Substitutions in an antibody Fv modelled against a Bacillaceae helix-turn-helix transcriptional regulator

The starting design was an antibody Fv that lay across charged helices and an adjoining loop of a helix-turn-helix transcriptional regulator from Bacillaceae. Every structure and binding outcome here was a prediction from a modelled interface, not a measurement. Residues are numbered sequentially along each chain.

Target: MRLRLKELLEENGYEQKEIAKELQLSTRAVSELCSGKTKRYPKETLEKIIDKFNITDMNELFEVD

Starting design: VH: QVQLVQSGAEVKKPGSSVKVSCKASGGTSDDDLISWVRQAPGQGLEYLGWILLNKGTTKYNEKFKGRVTITADKSTSTAYMELSSLRSEDTAVYYCARPSSDPDIGYRRLAYWGQGTMVTVSS VL: DVVMTQSPLSLPVTLGQPASISCRSSQSLPRKYGPADLYWFQQRPGQSPRRLIYKVSNRFSGVPDRFSGSGSGTDFTLKISRVEAEDVGVYYCMQRLNGLATFGQGTKLEIK

The two are predicted to dock like this:
Amino acid sequence: MRLRLKELLEENGYEQKEIAKELQLSTRAVSELCSGKTKRYPKETLEKIIDKFNITDMNELFEVD
Amino acid sequence: QVQLVQSGAEVKKPGSSVKVSCKASGGTSDDDLISWVRQAPGQGLEYLGWILLNKGTTKYNEKFKGRVTITADKSTSTAYMELSSLRSEDTAVYYCARPSSDPDIGYRRLAYWGQGTMVTVSS
Amino acid sequence: DVVMTQSPLSLPVTLGQPASISCRSSQSLPRKYGPADLYWFQQRPGQSPRRLIYKVSNRFSGVPDRFSGSGSGTDFTLKISRVEAEDVGVYYCMQRLNGLATFGQGTKLEIK
Repeated sequence: MRLRLKELLEENGYEQKEIAKELQLSTRAVSELCSGKTKRYPKETLEKIIDKFNITDMNELFEVD
Repeated sequence: QVQLVQSGAEVKKPGSSVKVSCKASGGTSDDDLISWVRQAPGQGLEYLGWILLNKGTTKYNEKFKGRVTITADKSTSTAYMELSSLRSEDTAVYYCARPSSDPDIGYRRLAYWGQGTMVTVSS
Repeated sequence: DVVMTQSPLSLPVTLGQPASISCRSSQSLPRKYGPADLYWFQQRPGQSPRRLIYKVSNRFSGVPDRFSGSGSGTDFTLKISRVEAEDVGVYYCMQRLNGLATFGQGTKLEIK
């Protein structure tokens, strides 16, 4: 299971630093989410991403391999 | 100092194509995103699309249905917008725009605008 | 697609008086975690557009404090507390959804 945050940022033309500021997340938290090194996905963090990108289909947010 | 210099005005016949260039000066960065926006005479602003200069990723306004093509040459820091199958209603000033390099601003896009390129479509 | 509708389309104002411009979106711009992605631009006669307000109510650097923005949901407002001669131009609201932007049709602010 992989979070598609890196793809969401690229598809919408965002930098990691920019989205970190907009979502009130640390730049390290965003970097870890994008790199796939994250051990946990906090519910509030996922909700902020879903809210920002208006996600209605979880396949926009996650990829299952 | 960021500057965007666009190619000169063009007069085109219906059914032809136009390709407008936009050269960015002041260096390149990883966040080079070039937007294209047009403004018909006496009318409002209309977003055409954008390109990530480094990656080539594009996004287009669906209204233009494959008539618009945005490309880039990273080596020259130049973006291009080509509009095909021109109609009289495509007469407009076409602008390119670049984001601010300041990472602390909450919205970076459309910060620096080119001078505009007048494209006139007439028979 | 989100449609942004501005009113009025033409706004004559006496110097020194307040001005108010309305922007309505065709669908709610709800934000649980932060302000909506709603922005205001100014285009003075013969010039390229200039950024005024980001995220509903935040002024860009160099924008005078007589400009203020507010709103939520579908209804947003730009206010100028005291109109000056340099404020003449066309004002656009803009929303950003899915990586592209949609502008309102513009409000032309004129003196008198």

The heavy chain covered target residues Glu10 to Glu15, with heavy-chain Trp50 resting against Glu11, Asn12 and Gly13. Light-chain CDR-L1 lay along the target helix bearing Glu47, Lys48, Asp51 and Lys52. Each step modified the template, meaning the best design up to that point.

In step 1, the interface after heavy-chain Leu52Arg was predicted to be more stable, and the variant became the template. This CDR-H2 leucine had only grazed target Glu10, whereas arginine hydrogen-bonded to the backbone of target Gly13. A longer side chain able to donate hydrogen bonds probably suited the exposed loop backbone.

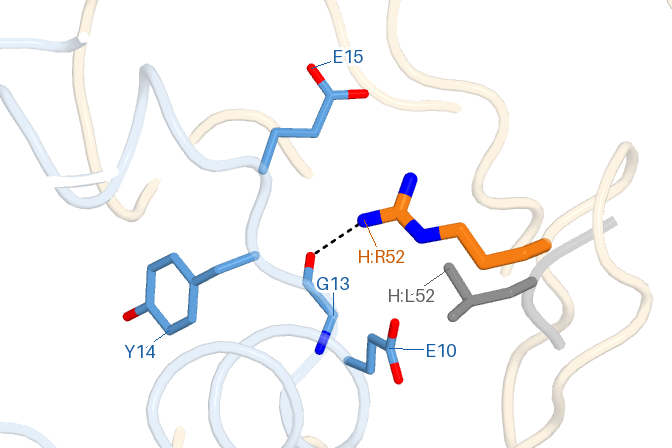
Heavy-chain Leu52Arg is shown with the old side chain in gray, the new one in orange, and target Glu10, Gly13, Tyr14 and Glu15 in blue. Each close-up shows one of several predicted models, with close polar atoms joined by dashes; only those that persist from model to model count as bonds in the text.

Step 2, light-chain Tyr33Gln, was predicted to bind far more loosely than the template and was dropped. The CDR-L1 tyrosine had packed against target Glu47, Lys48 and Asp51, hydrogen-bonding to Glu47 and, through its backbone, to Asp51. The variant could not be placed reliably, perhaps because glutamine lacks the ring's broad packing surface.

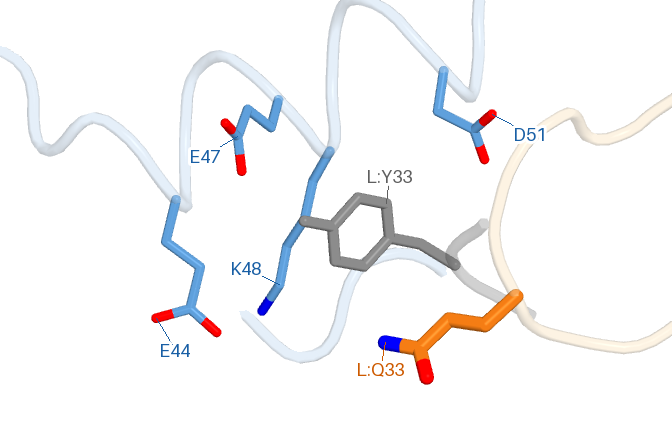
Light-chain Tyr33Gln is shown with target Glu44, Glu47, Lys48 and Asp51.

In step 3, heavy-chain Ile105Pro left predicted affinity about the same, and the template stood. In CDR-H3, a glancing contact with target Lys21 gave way to packing against target Glu22. Heavy-chain Arg109 gained a salt bridge to target Glu18 while heavy-chain Arg108 lost one to target Glu15, so gains and losses may have cancelled.

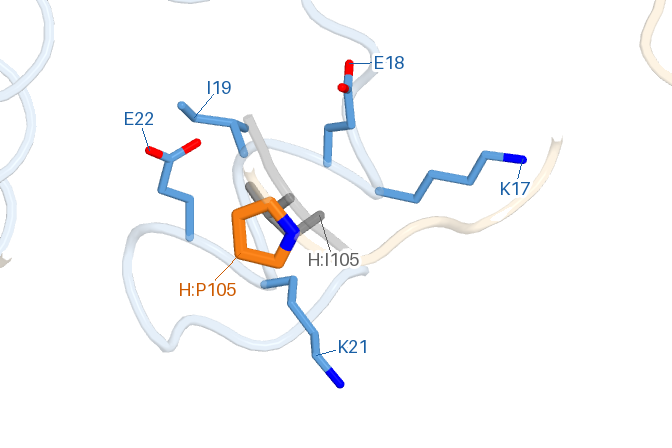
Heavy-chain Ile105Pro is shown with target Lys17, Glu18, Lys21 and Glu22.

The modelled interface after light-chain Arg96Ile, in step 4, was more stable, and the substitution was kept. The CDR-L3 arginine had packed against target Tyr14, which isoleucine scarcely reached, so local contacts did not explain the gain. It may have been indirect, since heavy-chain Arg52 now packed against target Gly13 and moved its hydrogen bond to the target Tyr14 backbone.

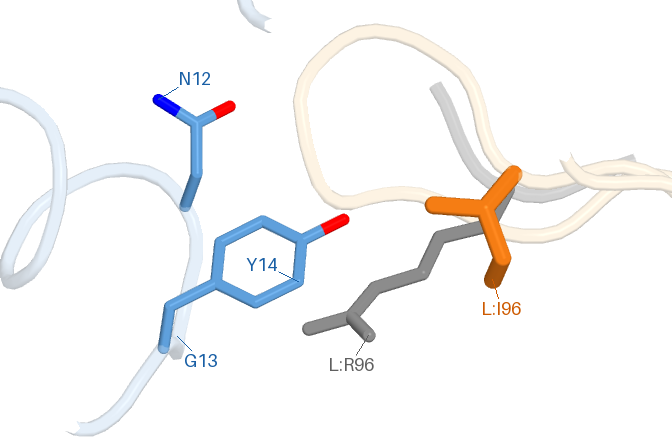
Light-chain Arg96Ile is shown with target Asn12, Gly13 and Tyr14.

Step 5 combined heavy-chain Asp31Pro/Arg52Gly/Arg109Tyr with light-chain Arg31Leu, gave much looser predicted binding, and was discarded. The heavy-chain arginines had hydrogen-bonded to the target backbone at Tyr14 and Asn12, and the light-chain arginine had paired with target Asp51. None of their replacements held a lasting contact, and the proline only brushed target Glu15. Losing the arginines probably mattered, although their separate contributions were unresolved.

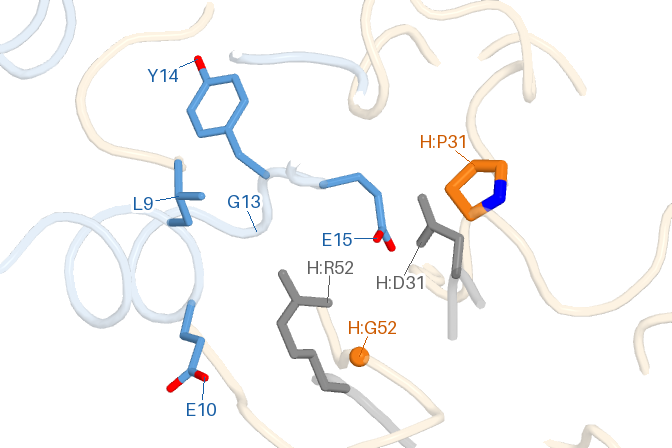
Heavy-chain Asp31Pro/Arg52Gly is shown with target Leu9, Glu10, Gly13, Tyr14 and Glu15.

In step 6, heavy-chain Asp31Arg decreased predicted affinity and was not kept. The CDR-H1 aspartate had sat near the like charge of target Glu15, but arginine hardly engaged that residue and formed no salt bridge. Elsewhere, light-chain Arg31 lost its bridge to target Asp51. Such rearrangements may have outweighed any relief of repulsion.

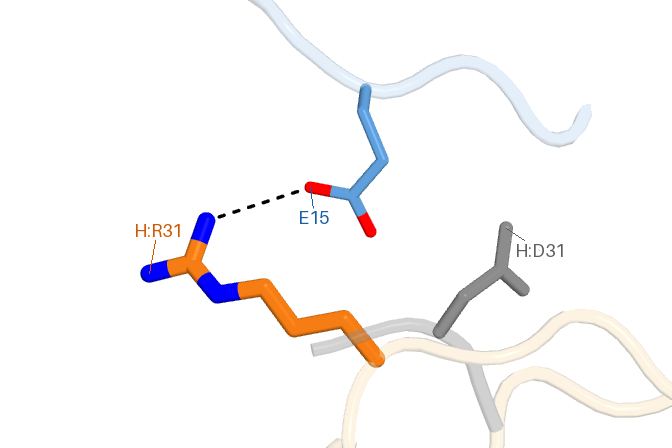
Heavy-chain Asp31Arg is shown with target Glu15.

In step 7, the interface after heavy-chain Arg108Gly and light-chain Gly34Ser was computed to be more stable, and both were carried forward. The CDR-H3 substitution gave up most of its packing against target Glu18. In CDR-L1, serine packed against and hydrogen-bonded to target Glu22, where glycine had made no regular contact. A small hydroxyl suits a carboxylate, but neither substitution was tested alone.

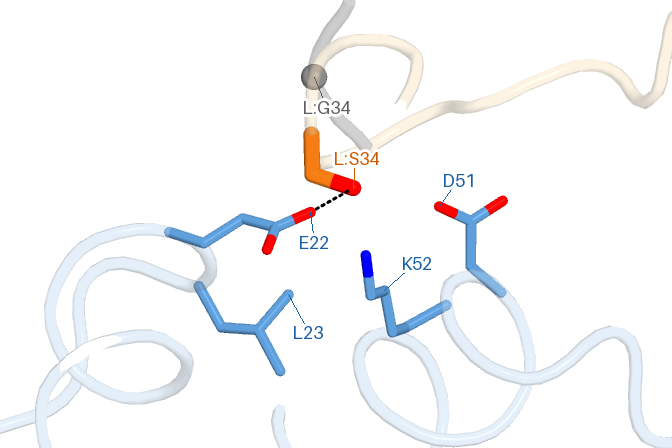
Light-chain Gly34Ser is shown with target Glu22, Leu23, Asp51 and Lys52.

Step 8, light-chain Tyr33Asn/Ser34Gly, was predicted to bind more loosely than the template and was set aside. Asparagine still packed against target Lys48 but lost the tyrosine's contacts with target Glu47 and Asp51, while glycine gave up the bond to target Glu22. Either loss could have weakened the hold of CDR-L1.

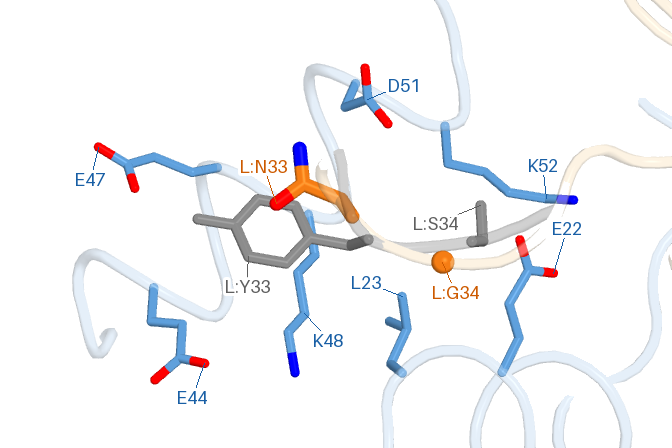
Light-chain Tyr33Asn/Ser34Gly is shown with target Glu22, Glu47, Lys48 and Asp51.

In step 9, heavy-chain Ser101Arg with light-chain Lys55Arg/Ile96Gln/Asn98Ile greatly decreased predicted affinity, and the template stood. Light-chain Lys55, in CDR-L2, had formed salt bridges with target Glu18 and Glu22, while the other residues, in CDR-H3 and CDR-L3, had only skimmed the target. No dependable binding orientation emerged, so the loss could not be traced to any one substitution.

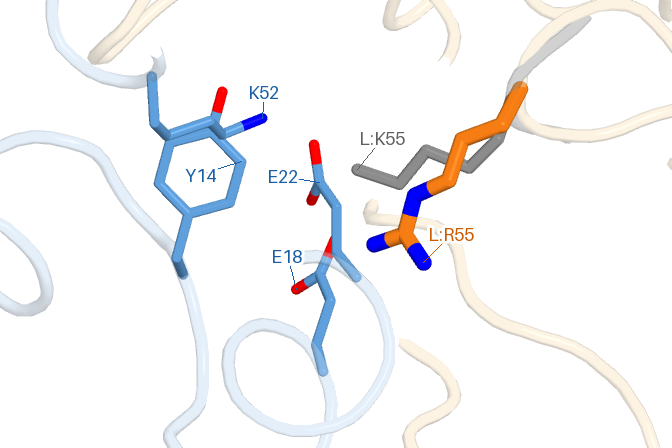
Light-chain Lys55Arg, laid onto the earlier design's pose, is shown with target Tyr14, Glu18, Glu22 and Lys52.

The modelled interface after light-chain Ile96Met, in step 10, was less stable, and isoleucine stayed. Methionine lost the marginal contact with target Tyr14, and heavy-chain Arg52 exchanged its bonds to the target backbone at Leu9 and Glu10 for a bond at Gly13. Together with step 4, this suggested that a compact, branched side chain fitted here better than a long, flexible one.

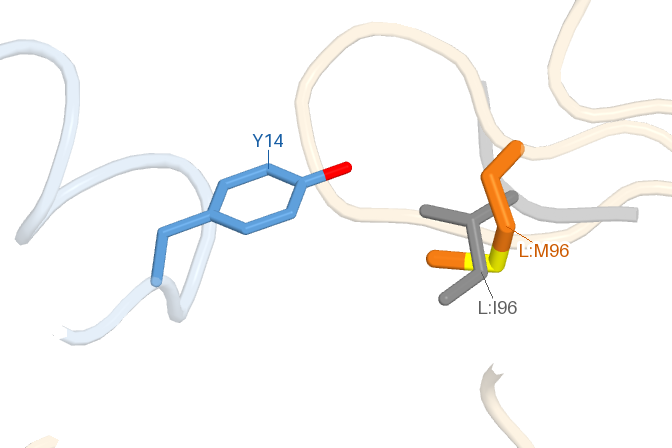
Light-chain Ile96Met is shown with target Tyr14.

Step 11, light-chain Leu29His/Asp37Tyr, gave far looser predicted binding and was dropped. In CDR-L1, the leucine had rested against target Asn54, and the aspartate had hydrogen-bonded to target Tyr14 and paired with target Lys52. The variant's placement was uncertain. Tyrosine would remove that charge pair and add bulk, although the histidine may also have contributed.

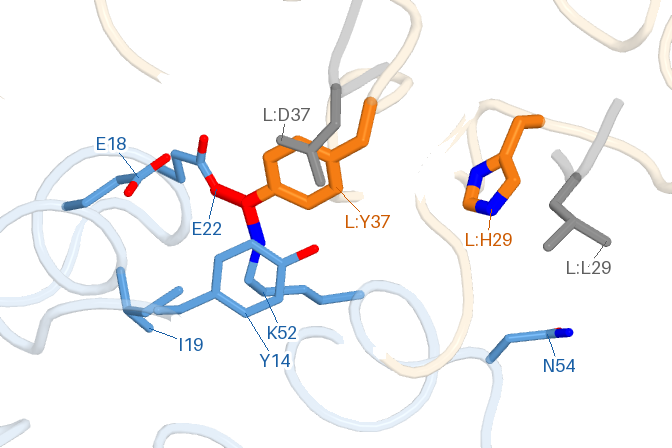
Light-chain Leu29His/Asp37Tyr is shown with target Tyr14, Glu22, Lys52 and Asn54.

In step 12, heavy-chain Arg109Asn lowered predicted affinity and was not retained. The CDR-H3 arginine had hydrogen-bonded to the backbone of target Asn12, whereas asparagine made no persistent contact. Asparagine can also donate hydrogen bonds, but it was probably too short to reach the loop.

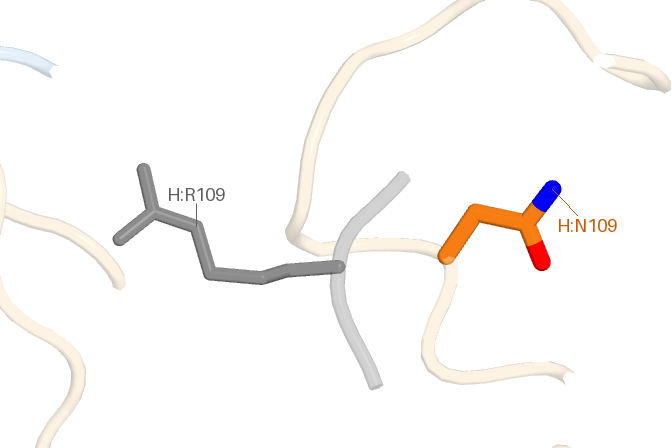
Heavy-chain Arg109Asn is shown with the old binder laid onto the new pose and no target residue near enough to draw.

In step 13, the interface after heavy-chain Arg52Tyr/Lys55Arg and light-chain Pro30Leu/Lys55Arg was predicted to be more stable, and this variant became the template. Heavy-chain Tyr52 gave up the arginine's salt bridges but kept its bonds to the target backbone at Leu9 and Tyr14 and its packing against target Glu10 and Gly13. Heavy-chain Arg55 paired with target Glu15, whereas the lysine had merely grazed target Glu10. The two residues thus appeared to share the former role of heavy-chain Arg52.

In the same variant, light-chain Arg55 kept the bridge to target Glu22 but not to Glu18, light-chain Leu30 lost the proline's faint contact with target Asp51, and light-chain Ser34 lost its bond to target Glu22. No single substitution could be credited, and light-chain Lys55Arg had also been part of the unfavorable set in step 9.

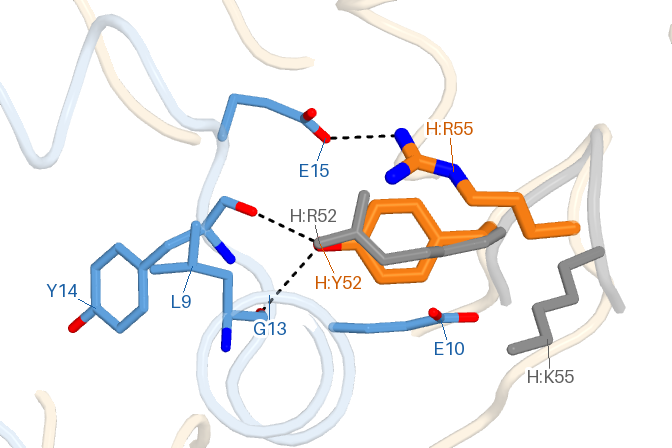
Heavy-chain Arg52Tyr/Lys55Arg is shown with target Leu9, Glu10, Gly13, Tyr14 and Glu15.

Step 14, light-chain Tyr33Asn, was expected to bind much more loosely than the template and was discarded. The tyrosine had still spanned target Glu47, Lys48 and Asp51, and without it the model found no convincing arrangement. As with glutamine, an amide appeared unable to replace the ring and its hydroxyl.

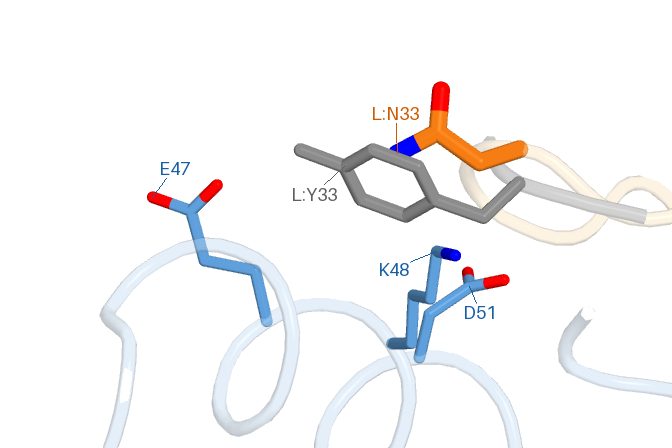
Light-chain Tyr33Asn, laid onto the earlier design's pose, is shown with target Glu47, Lys48 and Asp51.

In step 15, heavy-chain Tyr52Gly/Arg55Ser/Arg109Asn with light-chain Tyr54Arg sharply decreased predicted affinity, and the template stood. The heavy-chain residues had bonded to the target backbone at Leu9, Asn12, Gly13 and Tyr14 and paired with target Glu15. The light-chain framework tyrosine had only brushed target Lys21. The variant could not be positioned with confidence, plausibly because the side chains holding the loop were shortened together.

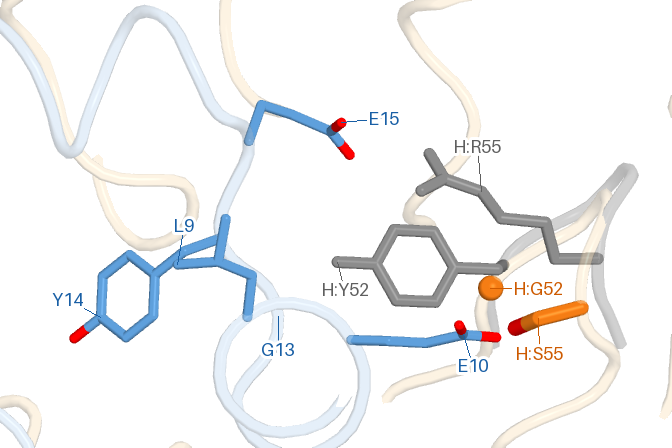
Heavy-chain Tyr52Gly/Arg55Ser, laid onto the earlier design's pose, is shown with target Leu9, Glu10, Gly13, Tyr14 and Glu15.

The modelled interface after heavy-chain Lys59Ser and light-chain Arg31Thr, in step 16, was less stable, and neither was kept. The arginine had bridged target Glu22 and Asp51 and packed against target Lys52, whereas threonine scarcely reached Asp51. The CDR-H2 substitution removed only marginal contacts with target Glu11 and Asn12, so the lost salt bridges were the likelier cause, though not an isolated one.

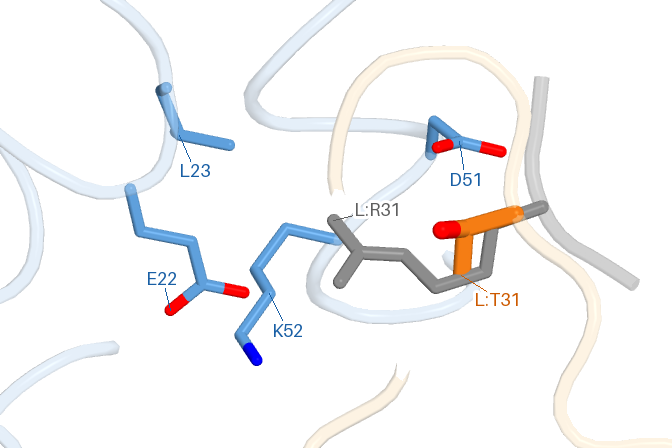
Light-chain Arg31Thr is shown with target Glu22, Leu23, Asp51 and Lys52.

Step 17 joined heavy-chain Arg109Leu to light-chain Lys32Arg/Tyr33Phe/Phe60Asp, gave far looser predicted binding, and was dropped. Leucine packed against target Glu11, Asn12 and Gly13 but lost the arginine's hydrogen bonds, and light-chain Phe33 kept only the packing against target Lys48. Light-chain Arg32 retained a backbone bond to target Asp51 and added packing, while light-chain position 60 stayed out of regular contact. The Fv also shifted, suggesting that nonpolar packing did not replace the lost hydrogen bonds.

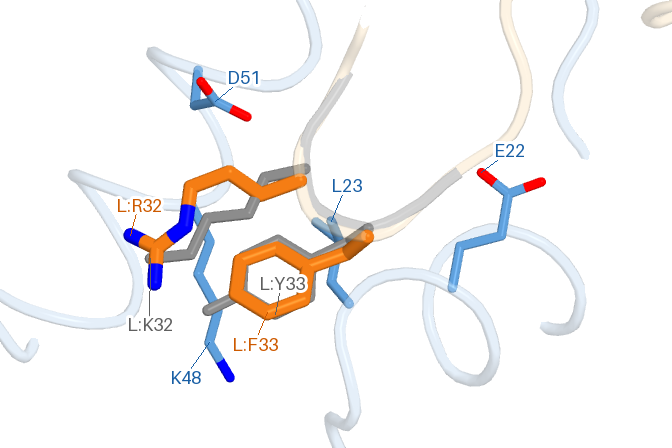
Light-chain Lys32Arg/Tyr33Phe is shown with target Glu22, Leu23, Lys48 and Asp51, with the old binder laid onto the new pose.

In step 18, heavy-chain Asp30Asn with light-chain Ser34Asp greatly decreased predicted affinity and was not adopted. The CDR-H1 asparagine removed a like charge near target Glu15 but made no lasting contact. The serine had lightly touched target Glu22 and Asp51, and its replacement paired with target Lys52 while lying close to Glu22. The Fv bound in a different pose, possibly because this acidic patch tolerated another carboxylate poorly, although the substitutions were not separated.

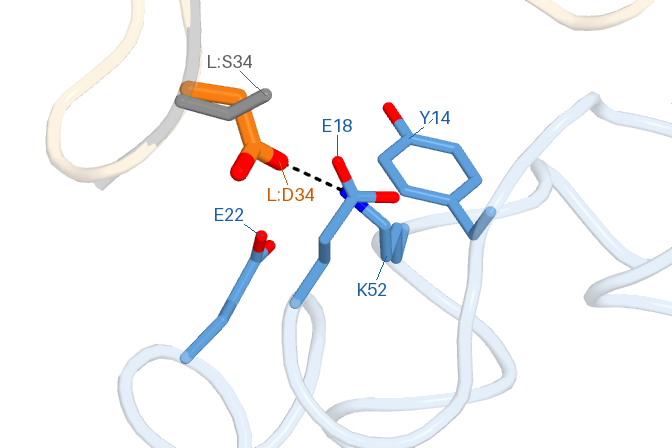
Light-chain Ser34Asp is shown with target Tyr14, Glu18, Glu22 and Lys52, with the old binder laid onto the new pose.

The best design overall was the template from step 13, which had a confidently modelled interface and was predicted to bind far better than the starting design. It carried heavy-chain Leu52Tyr/Lys55Arg/Arg108Gly and light-chain Pro30Leu/Gly34Ser/Lys55Arg/Arg96Ile.

Final design: VH: QVQLVQSGAEVKKPGSSVKVSCKASGGTSDDDLISWVRQAPGQGLEYLGWIYLNRGTTKYNEKFKGRVTITADKSTSTAYMELSSLRSEDTAVYYCARPSSDPDIGYGRLAYWGQGTMVTVSS VL: DVVMTQSPLSLPVTLGQPASISCRSSQSLLRKYSPADLYWFQQRPGQSPRRLIYRVSNRFSGVPDRFSGSGSGTDFTLKISRVEAEDVGVYYCMQILNGLATFGQGTKLEIK

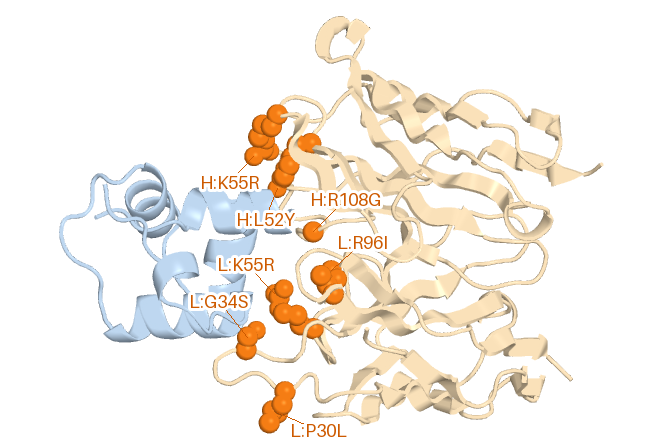
The whole final complex is shown with the target in pale blue, the binder in pale orange, and side chains that differ from the start as orange spheres.

The predictions favored a binder that held two regions of the target. Along target Leu9 to Glu15, they favored packing from heavy-chain Trp50 and long hydrogen-bond donors that reached the backbone, namely tyrosine or arginine at heavy-chain position 52 and arginine at heavy-chain position 109. In the best design, heavy-chain Arg55 also paired with target Glu15. On the target helices, they favored light-chain Tyr33 across Glu47, Lys48 and Asp51, supported by complementary charges: light-chain Arg31 against target Glu22 and Asp51, a basic residue at light-chain position 55 against target Glu22, and light-chain Asp37 against target Lys52. Isoleucine was preferred at light-chain position 96.

The predictions disfavored every variant that replaced light-chain Tyr33, light-chain Arg31 or heavy-chain Arg109, as well as combinations with glycine at heavy-chain position 52 or an extra acid beside target Glu22. Although the site was rich in acidic residues, positive charge alone was not enough, and arginine appeared most useful where it could reach a particular carboxylate or backbone carbonyl.